The target was the pilus assembly protein PilY from Pseudomonadaceae.

Target sequence: MRIRLHLSLTALSLIFLSGLTHAATFEAVGTIDDVRLGQNLVVVEATTYALPNKTVINGTPAILQLKPGYLIGFSGAEASPHPIIESVYLYPDSVRRVEEGEQP

Starting antibody Fv, with its heavy chain (HC) and light chain (LC) each numbered sequentially: VH: QVQLQQSGPRLVRPSQTLSLTCAISGDSDSLRRFSWSWIRQSPSRGLEWLGRTSVGASQRNDYAVSVKSRITVNPDTSRNQFTLQLNSVTPEDTALYYCARVGGFEENFSAAFAYWGQGTLVTVSS VL: QSALTQPASVSGSPGQSITISCTGTSSDVGGYEILSWYQQHPDKAPKVLLYEASKRPSGVSSRFSGSKSGNTASLTISGLQAEDQADYHCSSRLKKGQWVFGGGTKLTVL

Modelled complex:
Amino acid sequence: MRIRLHLSLTALSLIFLSGLTHAATFEAVGTIDDVRLGQNLVVVEATTYALPNKTVINGTPAILQLKPGYLIGFSGAEASPHPIIESVYLYPDSVRRVEEGEQP
Amino acid sequence: QVQLQQSGPRLVRPSQTLSLTCAISGDSDSLRRFSWSWIRQSPSRGLEWLGRTSVGASQRNDYAVSVKSRITVNPDTSRNQFTLQLNSVTPEDTALYYCARVGGFEENFSAAFAYWGQGTLVTVSS
Amino acid sequence: QSALTQPASVSGSPGQSITISCTGTSSDVGGYEILSWYQQHPDKAPKVLLYEASKRPSGVSSRFSGSKSGNTASLTISGLQAEDQADYHCSSRLKKGQWVFGGGTKLTVL
Repeated sequence: MRIRLHLSLTALSLIFLSGLTHAATFEAVGTIDDVRLGQNLVVVEATTYALPNKTVINGTPAILQLKPGYLIGFSGAEASPHPIIESVYLYPDSVRRVEEGEQP
Repeated sequence: QVQLQQSGPRLVRPSQTLSLTCAISGDSDSLRRFSWSWIRQSPSRGLEWLGRTSVGASQRNDYAVSVKSRITVNPDTSRNQFTLQLNSVTPEDTALYYCARVGGFEENFSAAFAYWGQGTLVTVSS
Repeated sequence: QSALTQPASVSGSPGQSITISCTGTSSDVGGYEILSWYQQHPDKAPKVLLYEASKRPSGVSSRFSGSKSGNTASLTISGLQAEDQADYHCSSRLKKGQWVFGGGTKLTVL
């Protein structure tokens, strides 16, 4: 029956149109310069991002799991005063590299 | 499906500025979301990353040390395109020039140049 | 010379396996899981073969595999075919947003 499909397509279309007019998303890859736990901020290649506690890796706030030198892939939304990171992928060998004392 | 289409002159005289344009189609918002690079290739030097621009979260440009004093990469979000300007060219700048983008971290090409323009052969000669 | 070193050429016969190396230092490479490999046929743009050192995109043959040890990443092509004759490049991301390519390797299928 087309009614379920039409409603899904219509809802997706409205969501996509709303998302398209909200030119606020980004994706990036970068090395962490600094982690500012008390401020919920992280600096990635000279750019400061908000990293709220609700952004998690395996159920734990991502900001508690990040250190300078780690390489991350991340996405989120534009915001003031800082863009907000909503999703994080932590590259595992960058963790091993930093934890084993390899220097940049 | 995102596609990158290059344009620009194929012959440039020594000491002039090489200018190329990369137009992005298939996703009108992607220039803001991703990082966009210029890469060149010559028989003697192979592939060389030249520089990038990133507009989304905050505009950031990074340039290869070898060309940093001569290169500018400019985004144009209104036209969904970005440009390369390389000043004071010499015959050593003769190369096949590509624009490219890395894949997003949730794509099957994370941190790899997965999207390339068709290439523009630029000859620097009198 | 580039920060990533590849042999200039390699050769093999149909059905054989060959390996192409890509060597850097830990201070120059941001981590081997961000190293990628590209195949380039004449007059074509490079095409990604492997990302994160050893992961294959959909549509890339399982004959292509990647590995890493110390500061060296390796691309292995098993069951060599005539169509594998091409240039092969490695690339990685250095610290501070720099990208680098190896010098490239020309594979000849005899």

All structures and binding outcomes described here were computed predictions, and none was measured in an experiment.

## LC position 93

When R to M at LC position 93 was introduced into the starting design, predicted binding declined sharply. In CDR-L3, the arginine had formed a salt bridge with target E45, rested against target V29 and hydrogen bonded to the V29 backbone. Methionine can supply neither polar interaction, which may explain why the variant could not be placed reliably on the target. The starting sequence remained the working design.

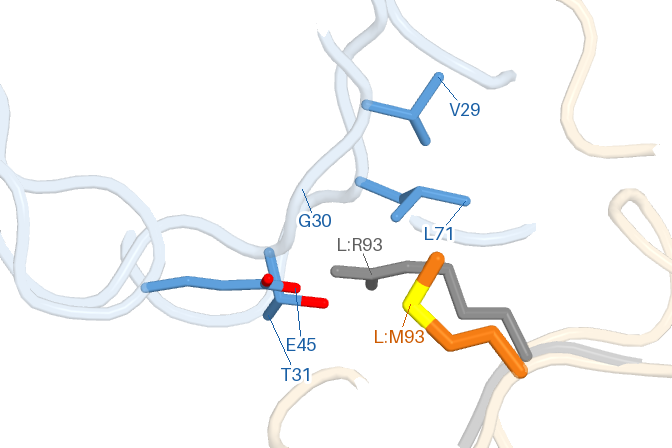
R to M at LC position 93, laid onto the earlier pose, with the old side chain gray, the new one orange and target residues including V29 and E45 blue. These views use one predicted model apiece and draw its polar contacts as dashes; the description keeps to bonds found in a majority of the models.

## HC position 29 and LC position 97

Benchmarked against the working design, the variant with D to F at HC position 29 and G to K at LC position 97 ranked about equally for predicted binding. HC position 29 had no stable target contact with either residue. LC K97 leaned on target E45, which the glycine had only grazed. The pose shifted, bringing HC F109 onto target G73, F74 and S75, while HC F105 left target G73 and LC R93 left target V29. The gains and losses may have cancelled, and neither substitution was kept.

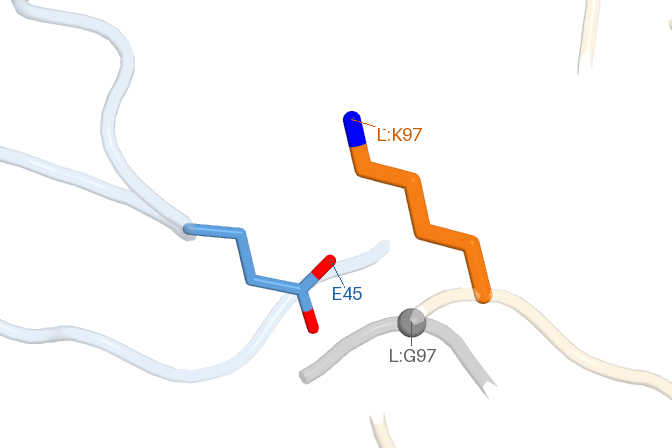
G to K at LC position 97, beside target E45.

## LC positions 31 and 34

The predicted change in binding for G to L at LC position 31 with I to M at LC position 34 was a decrease. In CDR-L1, G31 had brushed target R97, and I34 had sat against target L71 and Y91. The variant gave no dependable pose. Either added bulk or the loss of isoleucine's shape could have spoiled the fit, and both substitutions were dropped.

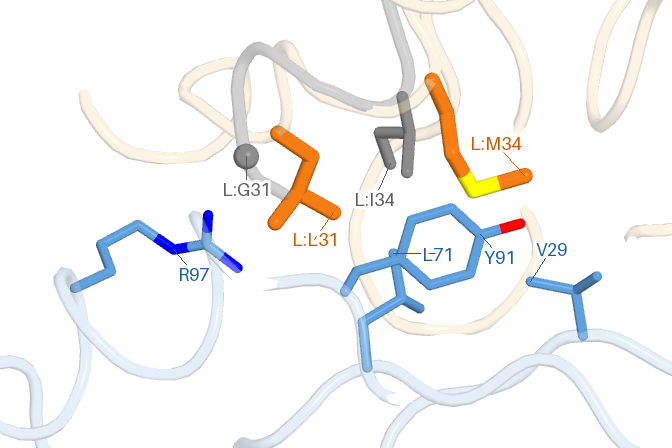
G to L at LC position 31 and I to M at LC position 34, with target V29, L71, Y91 and R97.

## HC position 104 and LC position 34

When G to S at HC position 104 and I to Q at LC position 34 were introduced, predicted binding fell steeply. HC G104, in CDR-H3, had made only marginal contact with target E27. A polar amide probably suited the hydrophobic patch at target L71 and Y91 less well than LC I34 had, but the new pose was uncertain and the serine may also have contributed. The working design stood.

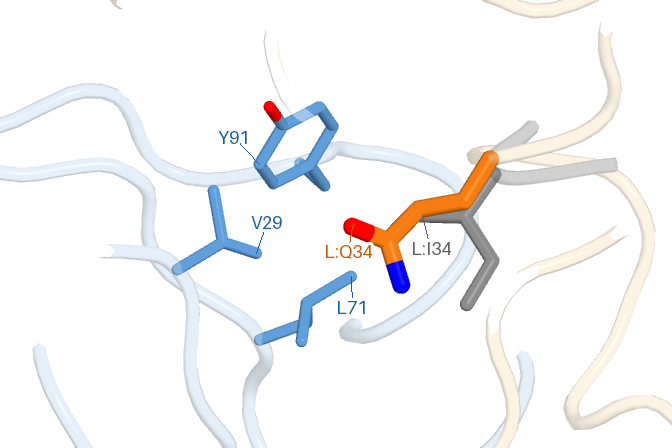
I to Q at LC position 34, with target V29, L71 and Y91.

## HC position 57 and LC position 33

Compared with the working design, the variant with A to K at HC position 57 and E to Y at LC position 33 ranked lower for predicted binding. HC A57 had packed against target F26 and P83, whereas the lysine only skimmed target E78. LC E33 had contacted target D93 and hydrogen bonded to the S94 backbone, whereas the tyrosine scarcely reached target D93 and R97. The shifted pose also cost HC S58 its hydrogen bond to target T47. Both sites loosened, so the cause stayed ambiguous, and the pair was discarded.

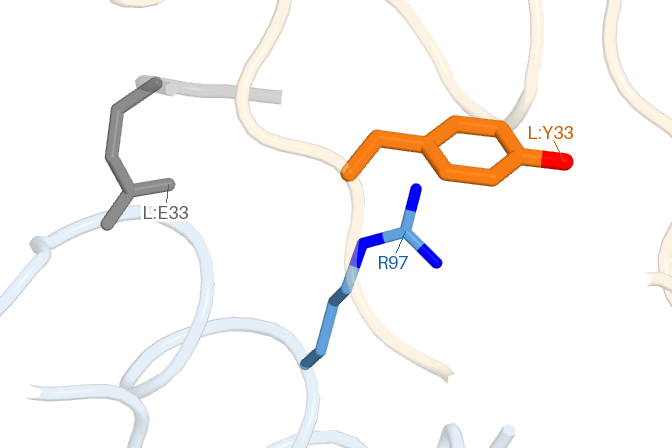
E to Y at LC position 33 near target R97, with the old binder laid onto the new pose.

## HC position 56 and LC position 93

For G to A at HC position 56 with R to Y at LC position 93, the computed effect on binding was an increase. HC A56 settled against target F26, where the glycine had merely grazed target E78. LC Y93 replaced the arginine's contacts with a hydrogen bond to target E45, suggesting that a charge was unnecessary if a well-placed donor remained.

As the pose moved, HC G104 gained a backbone hydrogen bond to target E27, and HC F109 met target G73 and F74. HC F105 left G73, and the hydrogen bonds from HC S58 to target T47 and from LC E52 to target Y89 were lost. Neither substitution could be credited alone, and both entered the working design.

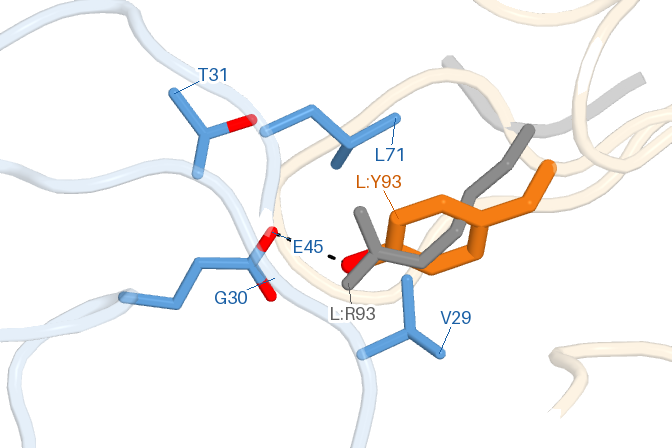
R to Y at LC position 93, with target V29, G30, T31, E45 and L71.

## HC position 33 and LC position 26

When R to D at HC position 33 and S to N at LC position 26 were added, modelled binding dropped heavily. HC R33, in CDR-H1, had lain against target T25 and paired backbone to backbone with target E27, while LC S26 had no lasting contact. No trustworthy pose emerged. The aspartate was the likelier cause, since it put a negative charge near E27. Neither substitution was retained.

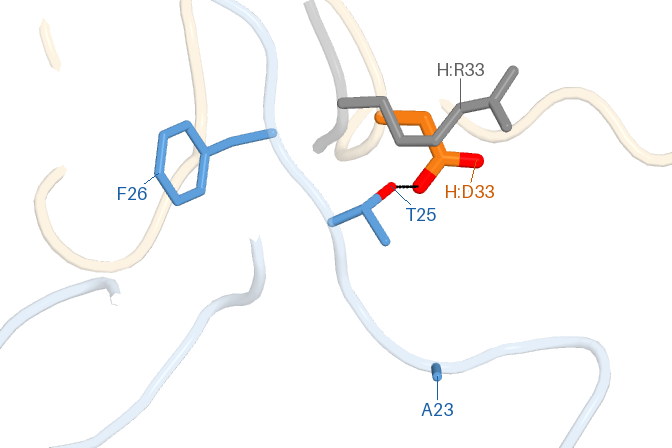
R to D at HC position 33, with target A23, T25 and F26.

## HC position 109 and LC position 34

Set against the working design, the variant with F to L at HC position 109 and I to W at LC position 34 ranked far lower for predicted binding. HC F109 had covered target G73, F74, S75 and Y89, a strand surface where the glycine plausibly leaves room for a flat ring. Leucine may have covered it poorly, or tryptophan may have crowded target L71 and Y91. The pose was too uncertain to tell, and the pair was dropped.

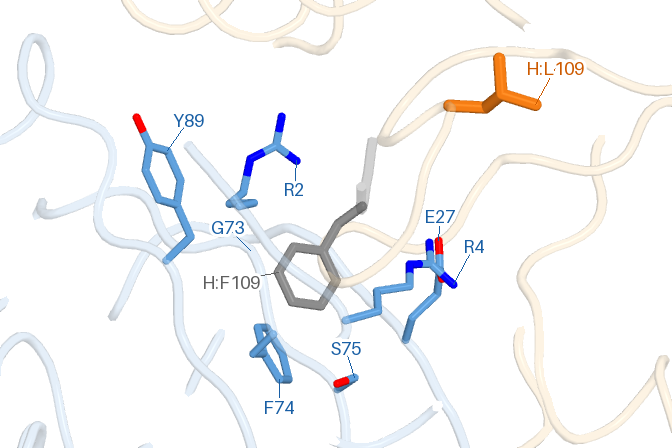
F to L at HC position 109, laid onto the earlier pose, with target residues including G73, F74, S75 and Y89.

## HC position 56 and LC position 34

The predicted change in binding for A to G at HC position 56 with I to P at LC position 34 was essentially none. The pose shifted, and the restored glycine gave up target F26. Proline kept isoleucine's contacts with target L71 and Y91, suggesting that this patch accepts compact, nonpolar side chains. The working design retained HC A56 and LC I34.

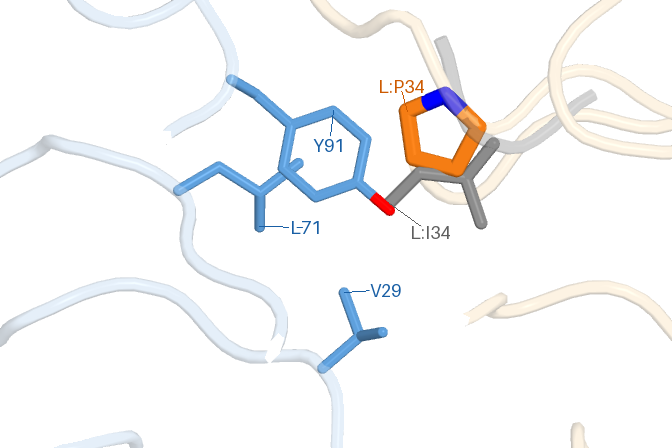
I to P at LC position 34, with target V29, L71 and Y91.

## HC position 60

When R to W at HC position 60 was introduced alone, predicted binding declined greatly. This CDR-H2 arginine had engaged target E45 through packing, a salt bridge and a hydrogen bond to its backbone. With tryptophan, the complex had no reliable arrangement. A rigid, neutral ring presumably could not reproduce the reach and polar contacts of arginine, which stayed in place.

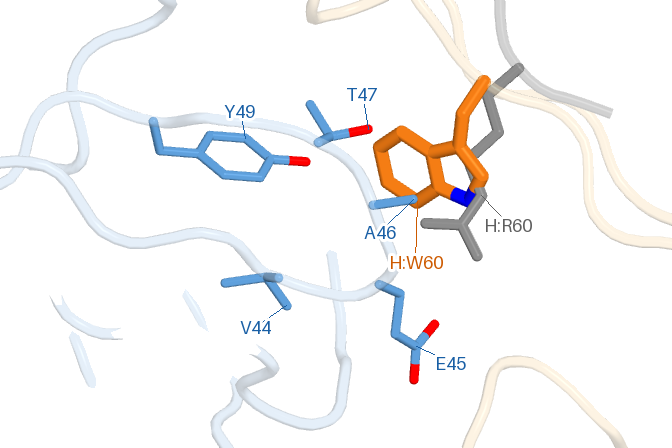
R to W at HC position 60, with target V44, E45, A46, T47 and Y49.

## HC position 57

Benchmarked against the working design, the variant with A to G at HC position 57 ranked higher for predicted binding. The alanine's contact with target P83 gave way to a backbone hydrogen bond with target E78. In the adjusted pose, LC K95 also reached target P104 and hydrogen bonded to the Q103 backbone. Removing the methyl group may have let CDR-H2 turn its backbone toward E78. HC G57 was carried forward.

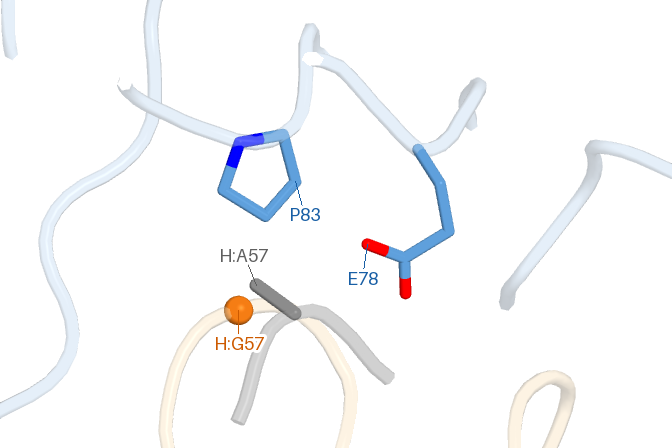
A to G at HC position 57, with target E78 and P83.

## HC positions 60 and 110

For R to V at HC position 60 with S to D at HC position 110, the computed effect on binding was a large decrease. Valine lost the arginine's hold on target E45 and hardly reached target T47. HC S110 had grazed target E27 and V29, but the aspartate made no stable contact, perhaps because E27 repelled it. Backbone hydrogen bonds to target E27, E78 and R97 also disappeared, and new LC contacts with target L71, Y89 and S94 evidently did not compensate. Both substitutions were rejected.

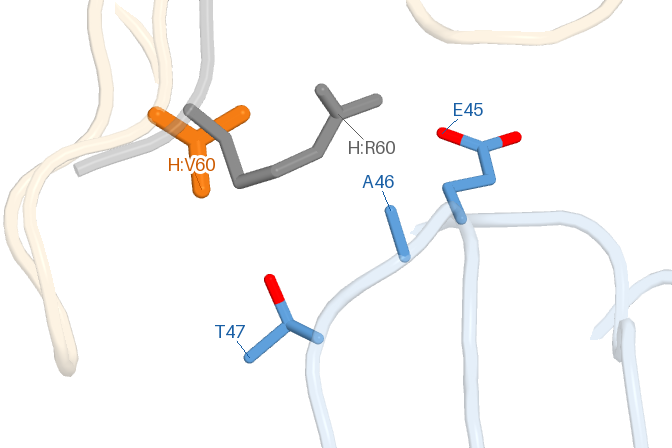
R to V at HC position 60, with target E45, A46 and T47.

## HC position 34 and LC position 93

When F to Y at HC position 34 and Y to H at LC position 93 were introduced, predicted binding weakened markedly. HC Y34 sat on target E27 as the phenylalanine had. LC H93, however, lost the hydrogen bond to target E45 and only skirted the surrounding residues, probably because it was too short. The HC R52 salt bridge to E45 and the LC K95 hydrogen bond to target Q103 also went, although LC E33 gained packing with target L71 and S94. The working design was unchanged.

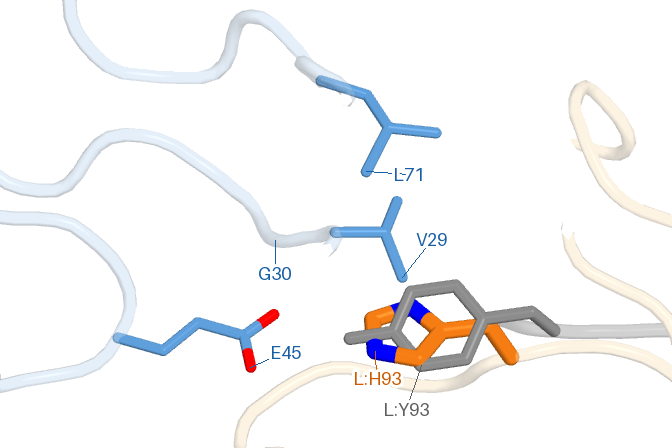
Y to H at LC position 93, with target V29, G30, E45 and L71.

## HC positions 57 and 108

Compared with the working design, the variant with G to K at HC position 57 and N to P at HC position 108 ranked higher for predicted binding. Their own contacts did not explain this: HC K57 lost the glycine's hydrogen bond to target E78, and HC position 108 had no steady contact before or after.

The pose shifted, however, and HC S58 now bonded to E78 through both backbone and side chain while resting on target P83. This apparently outweighed losing the HC R52 salt bridge to target E45, the HC G104 bond to target E27 and HC A111 packing on target V29. Proline may have stiffened CDR-H3, and lysine may have suited the acidic surroundings, though it had earlier appeared in a lower-ranked pair. Both joined the working design.

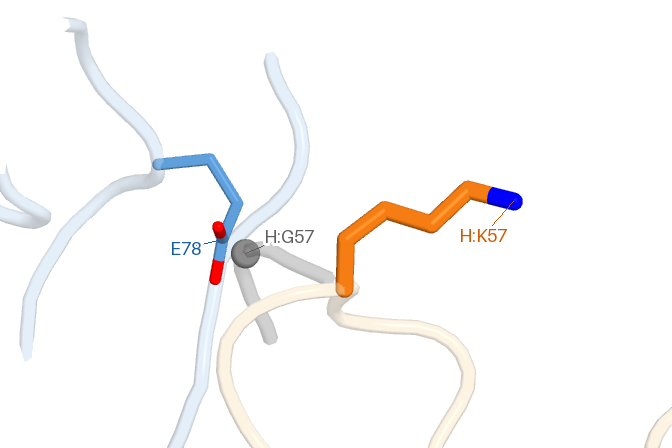
G to K at HC position 57 near target E78, with the old binder laid onto the new pose.

## HC position 58 and LC position 93

The predicted change in binding for S to N at HC position 58 with Y to W at LC position 93 was a steep decrease. HC S58 had held target E78 and P83, while LC Y93 had lain against target V29 and hydrogen bonded to target E45. Each substitution removed a bonding hydroxyl and added bulk, so either could explain why no credible pose was found. Neither was kept.

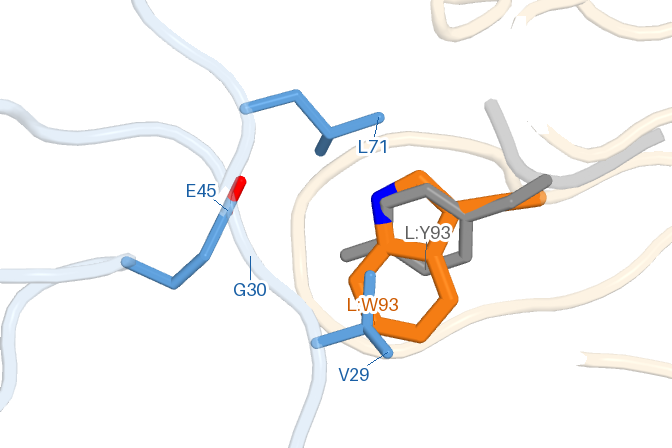
Y to W at LC position 93, with target V29, G30, E45 and L71.

## HC position 34 and LC position 33

When F to W at HC position 34 and E to Q at LC position 33 were introduced, modelled binding fell sharply. HC W34 still rested on target E27. LC E33 had by now spanned target L71, Y91, D93 and S94 and formed a salt bridge with target R97. The neutral glutamine lost that bridge, lying along target Y91, P92 and D93 and hydrogen bonding to D93. The pose moved, and HC S58 lost target E78 and P83. These losses probably drove the decline, and the variant was set aside.

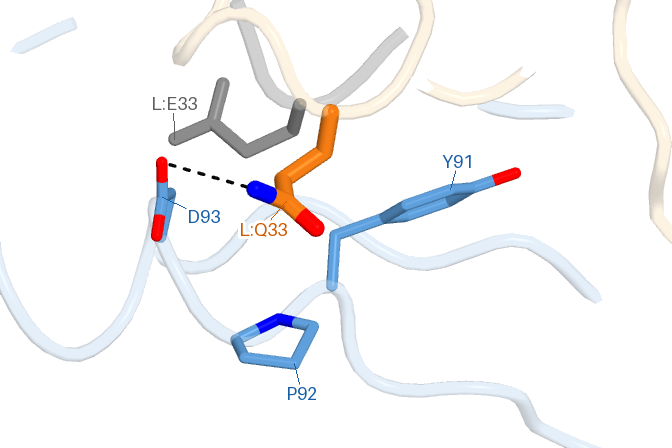
E to Q at LC position 33 near target Y91, P92 and D93, with the old binder laid onto the new pose.

## HC position 29 and LC position 33

Set against the working design, the variant with D to S at HC position 29 and E to N at LC position 33 ranked far lower for predicted binding. HC position 29 again had no stable contact, which pointed to the LC substitution. The shorter, uncharged asparagine kept only target D93. In the altered pose, HC S58 again lost target E78 and P83, although HC R60 regained a salt bridge with target E45. Neither substitution was adopted.

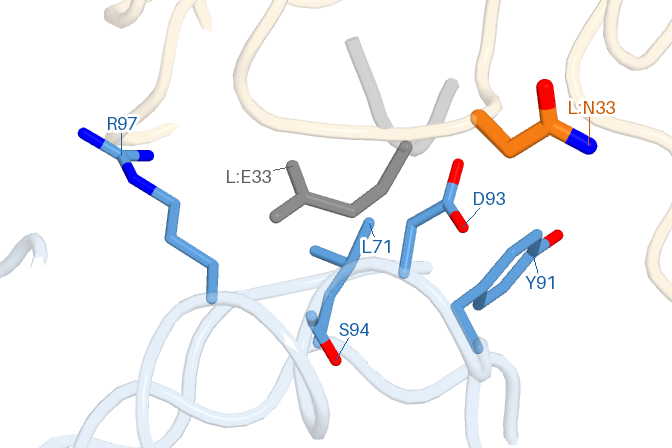
E to N at LC position 33, with target L71, Y91, D93, S94 and R97.

## The resulting design and the target's preferences

The best design overall was: VH: QVQLQQSGPRLVRPSQTLSLTCAISGDSDSLRRFSWSWIRQSPSRGLEWLGRTSVAKSQRNDYAVSVKSRITVNPDTSRNQFTLQLNSVTPEDTALYYCARVGGFEEPFSAAFAYWGQGTLVTVSS VL: QSALTQPASVSGSPGQSITISCTGTSSDVGGYEILSWYQQHPDKAPKVLLYEASKRPSGVSSRFSGSKSGNTASLTISGLQAEDQADYHCSSYLKKGQWVFGGGTKLTVL

It differed from the start by G to A at HC position 56, A to K at HC position 57, N to P at HC position 108 and R to Y at LC position 93. Its predicted binding was far better than that of the start, and its interface was modelled with confidence.

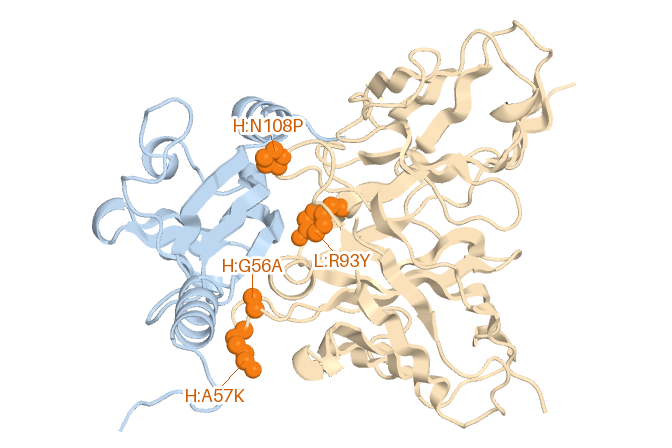
The whole final complex, with the target pale blue, the binder pale orange and the side chains that differ from the start as orange spheres.

The predictions favored well-placed hydrogen bond donors facing the target's glutamates. Target E45 was best served by arginine at HC position 60 and tyrosine at LC position 93. Target E27 was held by HC R33 and the ring of HC F34, and target E78 by the small hydroxyl side chain of HC S58. On the target's strands, the preferred design placed aromatic HC F109 over G73 to S75 and Y89, and compact, nonpolar LC I34 against V29, L71 and nearby Y91. An acidic side chain was favored at LC position 33, opposite target R97. LC E52 on target Y89 and LC K68 on target D93 also formed part of the interface but were never varied.

The clearest things to avoid, each predicted from a single substitution, were methionine at LC position 93 and tryptophan at HC position 60. Paired variants argued less directly against histidine or tryptophan at LC position 93, neutral residues at LC position 33, and long, polar or bulky ones at LC position 34. They likewise disfavored aspartate at HC positions 33 and 110, asparagine at HC position 58, valine at HC position 60 and leucine at HC position 109. Every predicted gain included a substitution at HC position 56 or 57 and a shift in pose, so the predictions favored adjusting this part of CDR-H2 while preserving the main polar and hydrophobic contacts.